# Interface mutations in an antibody Fv designed against a TrmB family regulator

The target is a TrmB family transcriptional regulator from *Nocardia*.

Target sequence: MAFAEPEAKVLGALSTLDPSQALTARQLCRAIRLPENSIHRVLLRFSRTGLAMSTLQGPARWRCTDCGRLAITRPVYSDYVRTRP

Starting Fv, numbered sequentially along each chain: VH: EVQLQESGPSLVKPSQTLSLTCSVTGDSRDFNLYSWIRKFPGNKLEYMGYILDPEITGYHPSLKSRISITRDTSKNQHYLQLSSVTTEDTATYYCANTWRDYWGEGTLVTVSA VL: DIVLTQSPATLSVTPGDSVSLSCRASQSIRTFLHWYQQKSHESPRLLIKYANQLVSGIPSRFSGSGSGTDFTLSINSVETEDFGMYFCQQVLSSLRTFGGGTKLEIK

A model of the two together, with the target as the first chain:
Amino acid sequence: MAFAEPEAKVLGALSTLDPSQALTARQLCRAIRLPENSIHRVLLRFSRTGLAMSTLQGPARWRCTDCGRLAITRPVYSDYVRTRP
Amino acid sequence: EVQLQESGPSLVKPSQTLSLTCSVTGDSRDFNLYSWIRKFPGNKLEYMGYILDPEITGYHPSLKSRISITRDTSKNQHYLQLSSVTTEDTATYYCANTWRDYWGEGTLVTVSA
Amino acid sequence: DIVLTQSPATLSVTPGDSVSLSCRASQSIRTFLHWYQQKSHESPRLLIKYANQLVSGIPSRFSGSGSGTDFTLSINSVETEDFGMYFCQQVLSSLRTFGGGTKLEIK
Repeated sequence: MAFAEPEAKVLGALSTLDPSQALTARQLCRAIRLPENSIHRVLLRFSRTGLAMSTLQGPARWRCTDCGRLAITRPVYSDYVRTRP
Repeated sequence: EVQLQESGPSLVKPSQTLSLTCSVTGDSRDFNLYSWIRKFPGNKLEYMGYILDPEITGYHPSLKSRISITRDTSKNQHYLQLSSVTTEDTATYYCANTWRDYWGEGTLVTVSA
Repeated sequence: DIVLTQSPATLSVTPGDSVSLSCRASQSIRTFLHWYQQKSHESPRLLIKYANQLVSGIPSRFSGSGSGTDFTLSINSVETEDFGMYFCQQVLSSLRTFGGGTKLEIK
């Protein structure tokens, strides 16, 4: 699976968390430099494809699924994880 | 390019609070995950914790009662506070963005009477 | 808690030798293991991510293998610039635990 930069950033942020932690779209917006509407689009796509899921109560809080954690180990993801020296 | 620099006192007395600042300069196009890592005498590394968002932090369990990691986004700075230090807290302290493998140069903090 | 045990603690070699450094996890971490190098008076530097993915800019003489609990960092034909400390780090959990390190030193 190839990732665009917005997808790599959102998945990267979510994959950092402990399983008990989850982020709102607003927290993601503060943590990564993307417009909130782009973050929502990515999150909905990840929900449909099984890479992320949200909580059912209160403000939606997003976390990475096992499939999402597997996806971040792919080489194409690494282009957005490491800057050039 | 992103550069990180630790600053703070090099000598702290037992029972005091160790306070360090991480200053980030350069283009921060990246994910804002910042971590504190320390290296003890004897070359052992300890991941102390991270901050992603003021409400989202994670701390090493052995430090949980003594550690606080905070940020000031307007100054692009991150802060480490470690209370009630002992000589066992003597170490070189690094701030890092491990997402992009950016590390500060490290700062040696010695805890002694 | 996930414990990473690195062996040997010290490895003495002559430049040109090929070596393998071991990292063993107390429970499965799948492929969620990074390898770092730290030379004297320098900050750590990421070599290998996710067990076997060589980081851009790292010489191809470095490679990683393993999954689950047993991991290996290999250096084919050690160069003088390679001496220093090597650490594995689990990145499965947010604790991001480091191993105890292996010192690679000149014989």

All structures and binding changes described here are computational predictions, not experimental observations.

## 1. VH Leu33Thr + VL Val91Tyr

VH Leu33 rests against target Thr16, while VL Val91 grazes target Arg69. In this variant, the binder's predicted hold on the target is weaker. No reliable pose emerges, but shortening the leucine may sacrifice hydrophobic contact. The starting design remains the current lead.

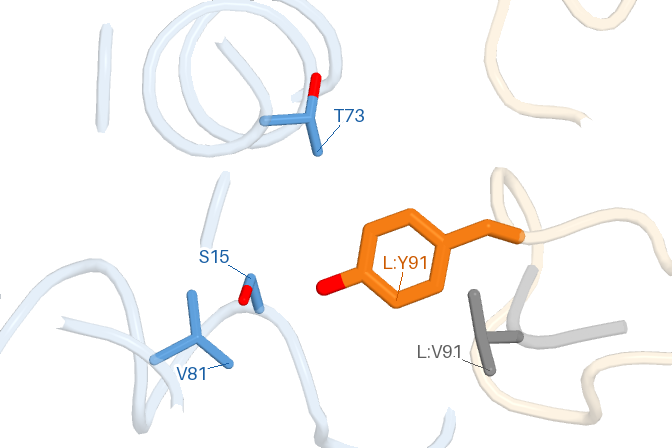
VL Val91Tyr with target Ser15, Thr73 and Val81; close-ups show old side chains in gray, new ones in orange and target residues in blue. Only one of the repeated predictions is pictured each time, with dashes for its possible hydrogen bonds; the text goes by what most predictions agree on, which may be fewer bonds.

## 2. VH Ile56Leu + VL Phe32Tyr + VL Leu92Pro + VL Ser94His

VH Ile56 contacts target Leu23 and Gln27, and VL Phe32 contacts target Arg69 and Thr73. The VL Leu92 backbone hydrogen-bonds to Arg69, and VL Ser94 to target Asp18. Set against the current lead, this candidate is predicted to bind far more weakly. Its placement is uncertain; proline and histidine may disrupt the CDR-L3 hydrogen bonds.

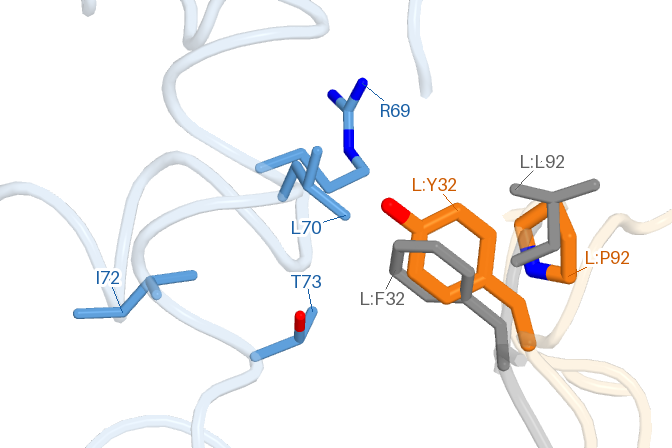
VL Phe32Tyr + VL Leu92Pro with target Arg69, Leu70, Ile72 and Thr73.

## 3. VH Phe31Val + VL Thr31Val

VH Phe31, in CDR-H1, covers target Gly12, Ala13 and Ile32; VL Thr31 scarcely reaches target Thr73. With both mutations, the modelled complex seems more tightly bound, and this becomes the current lead. VH Val31 now meets target Lys9, and VL Val31 sits against Thr73. The gain could reflect an easier fit against the target helix, better nonpolar contact at Thr73, or both.

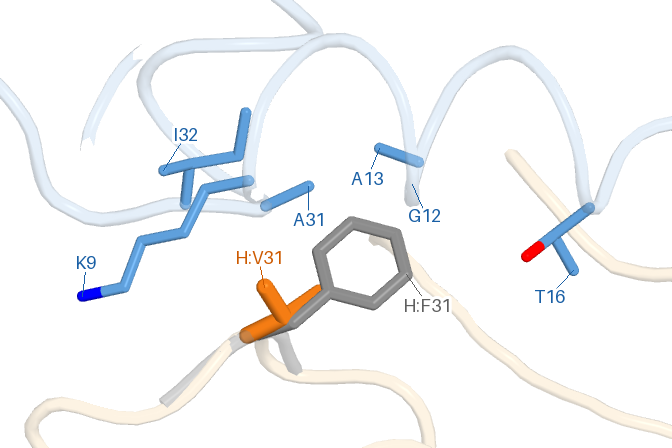
VH Phe31Val with target Lys9, Gly12, Ala13 and Ile32.

## 4. VH Asp30Gln + VH Leu33Val + VH Ile56Val + VL Ser94Leu

VH Leu33 and Ile56 contact target Thr16 and Leu23, respectively. VH Asp30 skims target Ile32, and VL Ser94 skims target Thr16 and Asp18. In this variant, the computed hold is far weaker. No pose can be trusted, though the two shorter valines may fail to reach their partners.

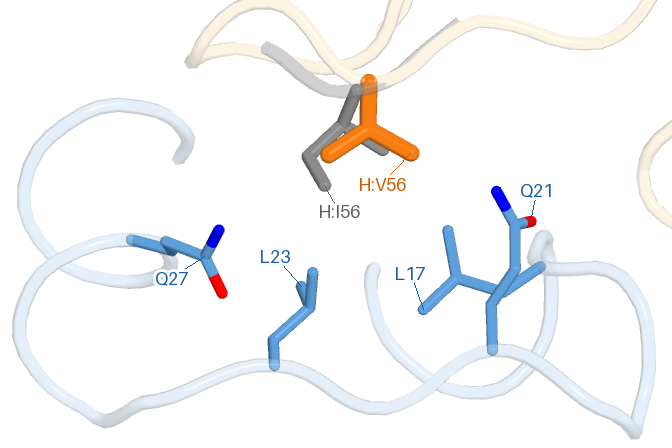
VH Ile56Val, overlaid on the earlier pose, with target Leu17, Gln21, Leu23 and Gln27.

## 5. VH Asp30Leu + VH Ile56Lys

VH Asp30 lies just within reach of target Ile32, while VH Ile56 leans on target Leu23. Compared with the current lead, this is a much weaker predicted binder. The new contacts are unresolved, but a charged lysine plausibly suits the leucine surface poorly.

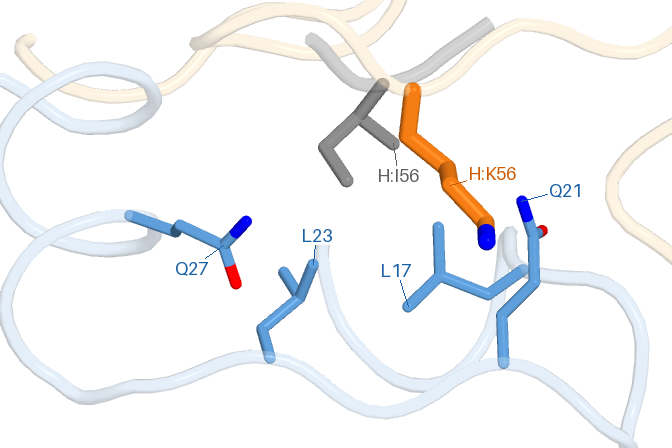
VH Ile56Lys, overlaid on the earlier pose, with target Leu17, Gln21, Leu23 and Gln27.

## 6. VH Asp53Gly + VH Glu55Asp + VH Tyr102Asn + VL Leu95Ile

In CDR-H2, VH Asp53 and Glu55 both form salt bridges with target Arg30, and Glu55 hydrogen-bonds to target Gln27. VH Tyr102 and VL Leu95 make no lasting target contact. With these mutations, the modelled complex seems far more tightly bound, and all four are carried forward.

VH Asp55 keeps a salt bridge, VH Gly53 makes only slight contact, and VH Pro54 settles against Arg30. VL Phe32 also reaches target Ile72, and the VL Ser94 backbone bonds to target Asp18. Glycine may relieve crowding of negative charges and let the loop seat better, although the two mutations away from the target could contribute indirectly.

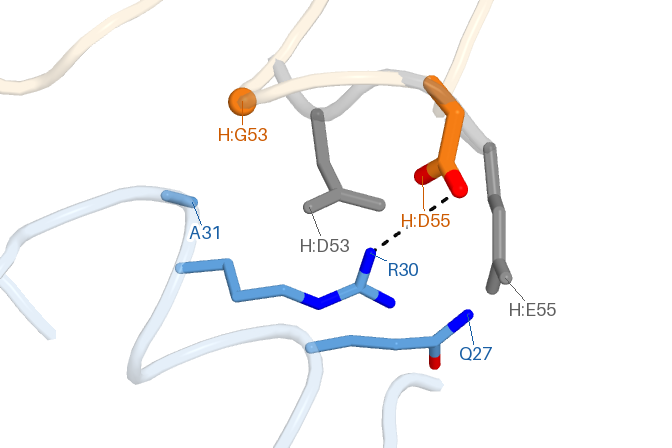
VH Glu55Asp + VH Asp53Gly with target Gln27, Arg30 and Ala31.

## 7. VH Val31Trp + VH Asp55Tyr

VH Val31 touches target Lys9, and VH Asp55 pairs with target Arg30. Here the binder's expected hold is far weaker. Tryptophan adds contact with target Ala13, Ala31 and Ile32, while tyrosine lies against Arg30 without a salt bridge. Hydrogen bonds from VH Arg29 to Lys9 and VH Asn32 to Ala31 disappear, suggesting that the added bulk displaces CDR-H1.

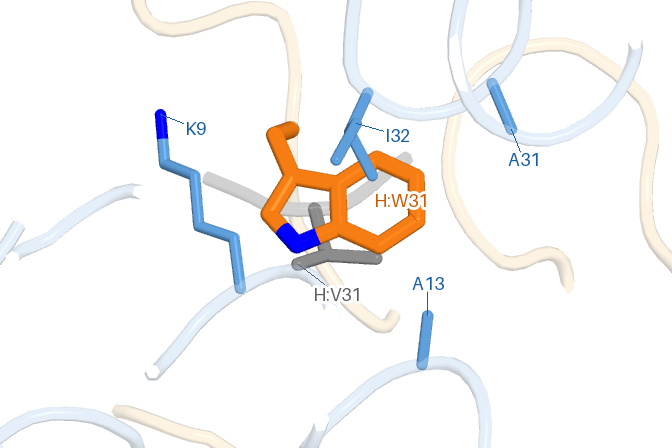
VH Val31Trp with target Lys9, Ala13, Ala31 and Ile32.

## 8. VH Val31Ile + VL Ser56Gln

VH Val31 contacts target Lys9, whereas VL Ser56 only brushes target Arg82. This candidate is predicted to bind about as well as the current lead, which is retained. Isoleucine extends to target Gly12, Ala13 and Ile32, and glutamine finds no steady partner. Losses elsewhere, including a VH Asn32 hydrogen bond, may offset the added packing.

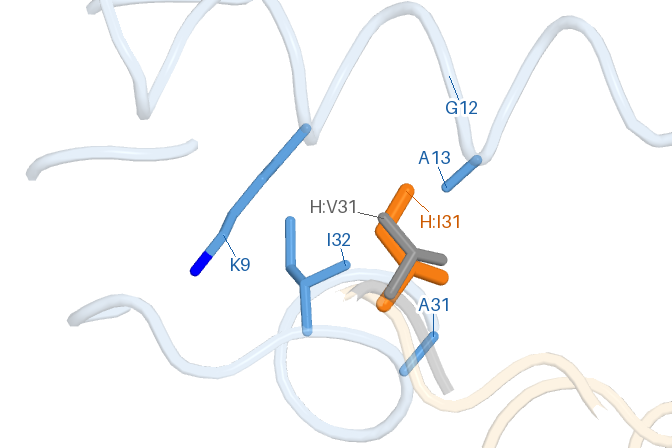
VH Val31Ile with target Lys9, Gly12, Ala13 and Ile32.

## 9. VH Val31Phe + VL Val31Ile + VL Ser93Asp + VL Ser94Arg

The VH and VL valines touch target Lys9 and Thr73, respectively. VL Ser93 grazes target Asp18, while VL Ser94 hydrogen-bonds to it and contacts target Leu17. With these mutations, the computed complex seems much more loosely bound. There is no dependable pose, but arginine may be too large for the serine's site, and the new aspartate may repel Asp18.

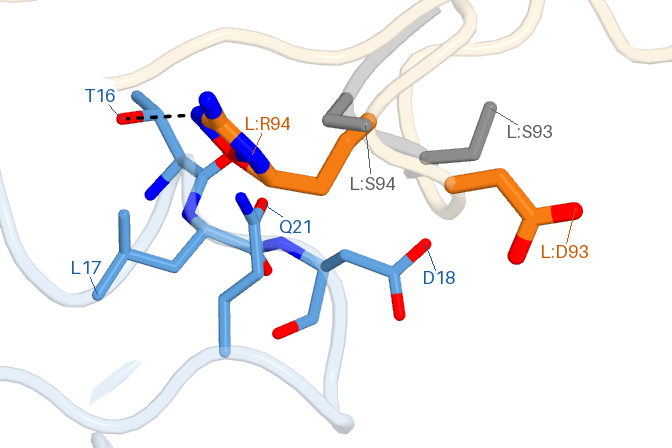
VL Ser94Arg + VL Ser93Asp with target Thr16, Leu17, Asp18 and Gln21.

## 10. VH Asn32Gly + VH Arg100Met

Both original residues hydrogen-bond to the target backbone, VH Asn32 at Ala31 and VH Arg100 at Arg84 and Pro85. In this variant the predicted hold is stronger, making it the current lead.

Neither new residue contacts the target steadily, and the pose shifts. VH Ser28 replaces VH Arg29 in bonding to target Lys9, VH Val31 moves onto target Gly12, and VH Tyr50 gains target Leu17, while VH Leu33 eases off target Thr16. Glycine's flexibility or the removal of positive charge near Arg84 may favor this arrangement.

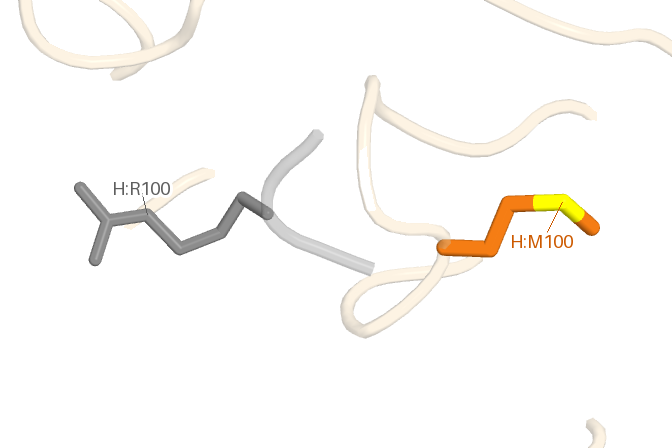
VH Arg100Met, with the old binder overlaid on the new pose and no target residue close enough to draw.

## 11. VH Asp30Lys + VH Val31Ala + VH Leu33Ala + VL Val91Leu

VH Val31 sits against target Gly12 and Ala13. Fainter contacts link VH Asp30 to target Lys9, VH Leu33 to target Thr16 and Leu17, and VL Val91 to target Arg69. Against the current lead, this is a far weaker computed binder. It cannot be placed confidently; the alanines may remove useful packing, and lysine may repel Lys9.

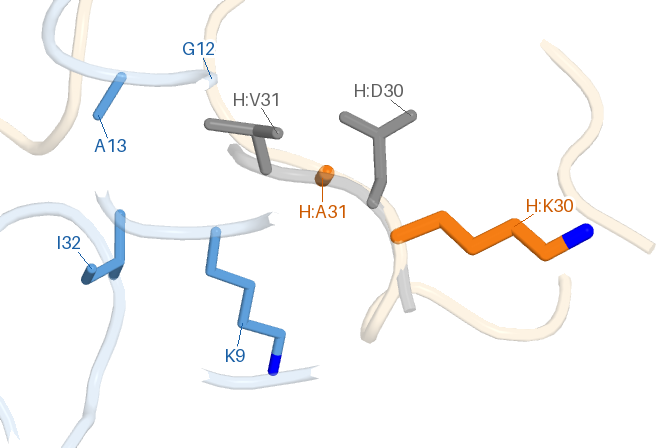
VH Val31Ala + VH Asp30Lys with target Lys9, Gly12, Ala13 and Ile32.

## 12. VH Leu33Pro + VH Tyr50Trp

VH Leu33 lightly touches target Thr16 and Leu17, while VH Tyr50 rests on Leu17 and hydrogen-bonds to target Gln21. With this pair, the modelled complex seems far more loosely bound. Both replacements contact Thr16 in a shifted pose. Tryptophan keeps Leu17 but not the Gln21 bond, and VH Ser28 releases target Lys9; these losses may outweigh the new packing.

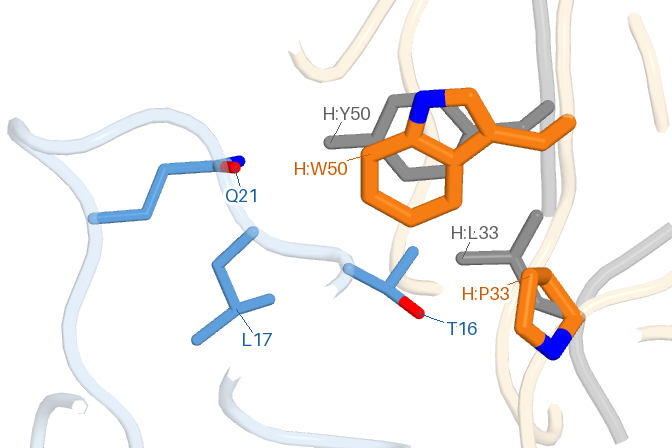
VH Tyr50Trp + VH Leu33Pro with target Thr16, Leu17 and Gln21.

## 13. VH Asp55Glu + VL Gln53Arg

VH Asp55 now only grazes target Arg30, and VL Gln53 hydrogen-bonds to the backbone of target Thr73. The predicted hold in this variant is essentially unchanged, so the current lead stands. Glutamate restores the Arg30 salt bridge, while arginine keeps the backbone bond and adds target Pro75. The cost of ordering longer, charged side chains may cancel these gains.

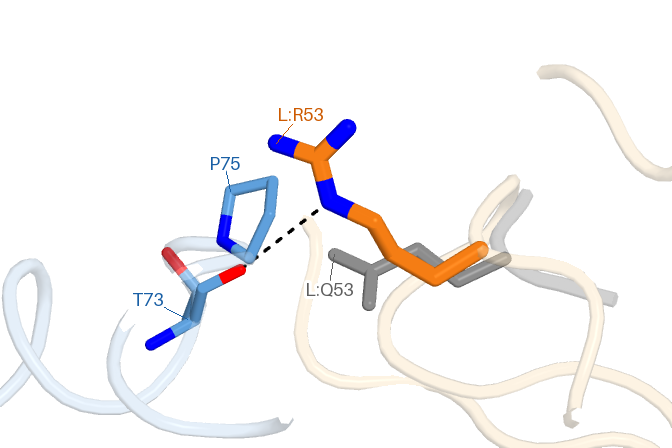
VL Gln53Arg with target Thr73 and Pro75.

## 14. VH Val31Ile + VH Gly53Asp + VH Ile56Val + VL Ser94Gly

VH Val31 contacts target Gly12 and Ala13, VH Gly53 brushes target Ala31, and VH Ile56 meets target Leu23. VL Ser94 touches target Leu17 and hydrogen-bonds to target Asp18. Relative to the current lead, this candidate is expected to bind far more weakly. The VH replacements keep or extend their packing, but VL Gly94 loses the Asp18 bonds. That loss is a plausible cause, although the VH Ser28 bond to target Lys9 also disappears.

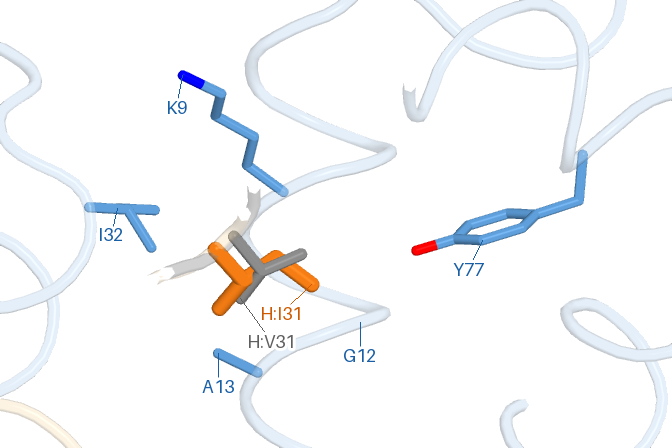
VH Val31Ile with target Lys9, Gly12, Ala13, Ile32 and Tyr77.

## 15. VH Ile56Leu + VH Trp99Asp

VH Ile56 touches target Leu23, and VH Trp99, in CDR-H3, spans target Gly12, Thr16, Ile72 and Tyr77. With these mutations, the predicted complex seems much looser. No convincing pose remains, probably because a small, charged aspartate cannot replace a ring that bridges target helices.

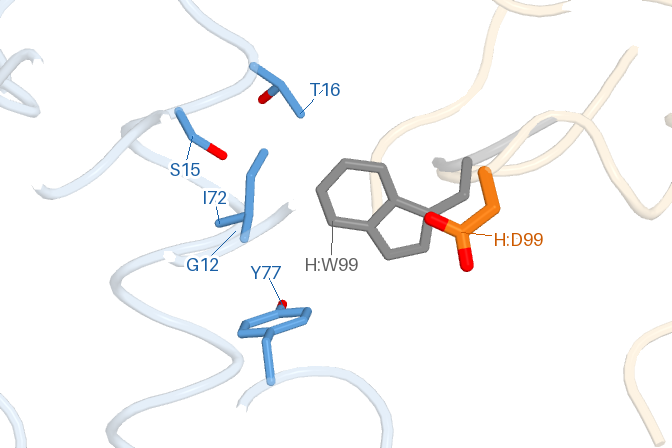
VH Trp99Asp, overlaid on the earlier pose, with target Gly12, Thr16, Ile72 and Tyr77.

## 16. VH Ile56Trp + VL Tyr50Trp

VH Ile56 lies against target Leu23, and VL Tyr50 against target Thr73. In this variant, the modelled hold is weaker. Both contacts persist, with VH Trp56 adding target Leu17 and Gln27, and VL Trp50 adding target Ile72. The contacts do not explain the decline.

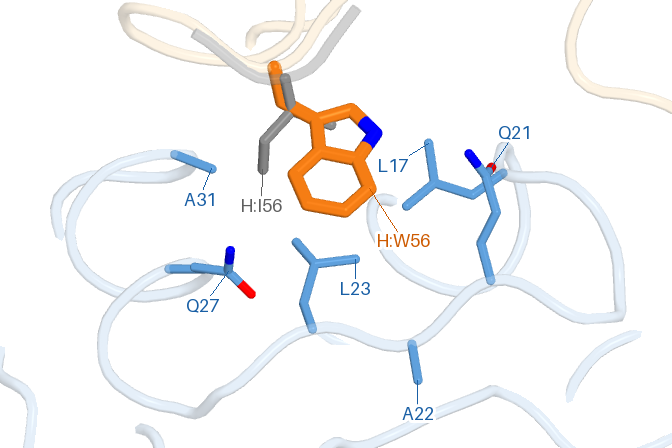
VH Ile56Trp with target Leu17, Gln21, Leu23 and Gln27.

## 17. VH Tyr50Asp + VL Tyr50Leu

VH Tyr50 engages target Leu17 and Gln21, while VL Tyr50 covers target Thr73. Set against the current lead, this candidate is a far weaker predicted binder. Its pose is uncertain, but removing both rings and placing a charge beside Leu17 probably undermines packing.

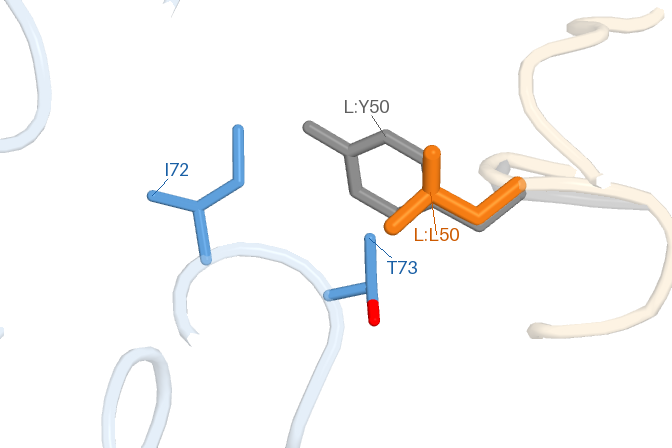
VL Tyr50Leu, overlaid on the earlier pose, with target Ile72 and Thr73.

## The resulting design and the target's preferences

Candidate 10 is the best overall, with much stronger predicted binding than the start and a confidently modelled interface. It carries Phe31Val + Asn32Gly + Asp53Gly + Glu55Asp + Arg100Met + Tyr102Asn in VH, and Thr31Val + Leu95Ile in VL.

Final sequence: VH: EVQLQESGPSLVKPSQTLSLTCSVTGDSRDVGLYSWIRKFPGNKLEYMGYILGPDITGYHPSLKSRISITRDTSKNQHYLQLSSVTTEDTATYYCANTWMDNWGEGTLVTVSA VL: DIVLTQSPATLSVTPGDSVSLSCRASQSIRVFLHWYQQKSHESPRLLIKYANQLVSGIPSRFSGSGSGTDFTLSINSVETEDFGMYFCQQVLSSIRTFGGGTKLEIK

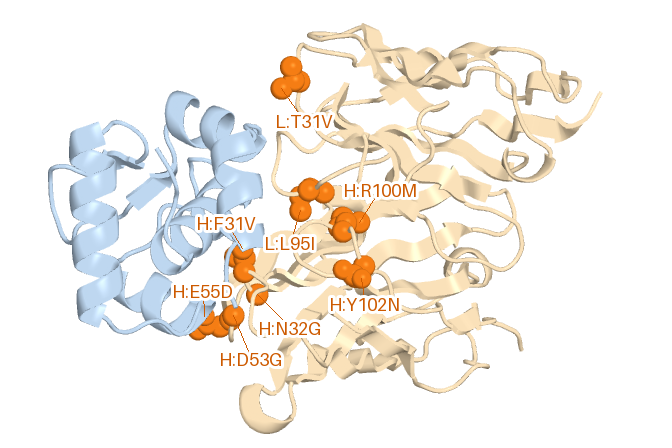
The final complex, with the target in pale blue, the binder in pale orange and side chains that differ from the start as orange spheres.

Because every candidate combines mutations, preferences at single positions are inferences. The predictions favor keeping the aromatic contacts: VH Trp99 across target Gly12, Thr16, Ile72 and Tyr77, VH Tyr50 at target Leu17 and Gln21, and VL Phe32 and Tyr50 around target Thr73. They also favor moderate aliphatic side chains, with valine or isoleucine at VH 31 facing target Gly12 and Ala13, isoleucine at VH 56 against target Leu23, and leucine retained at VH 33. Glycine at VH 32 and 53 accompanies the gains.

The favored polar contacts run from the small VL Ser94 to target Asp18, from the VH Ser28 and VL Leu92 backbones to target Lys9 and Arg69, and from glutamine or arginine at VL 53 to the Thr73 backbone. Either acidic residue appears acceptable at VH 55, near target Arg30.

The predictions disfavor charges at the hydrophobic contacts, large rings at VH 31 and 56, proline at VH 33 or VL 92, and replacement of VL Ser94. Extra contact area alone does not ensure tighter predicted binding, particularly when it comes at the expense of these hydrogen bonds.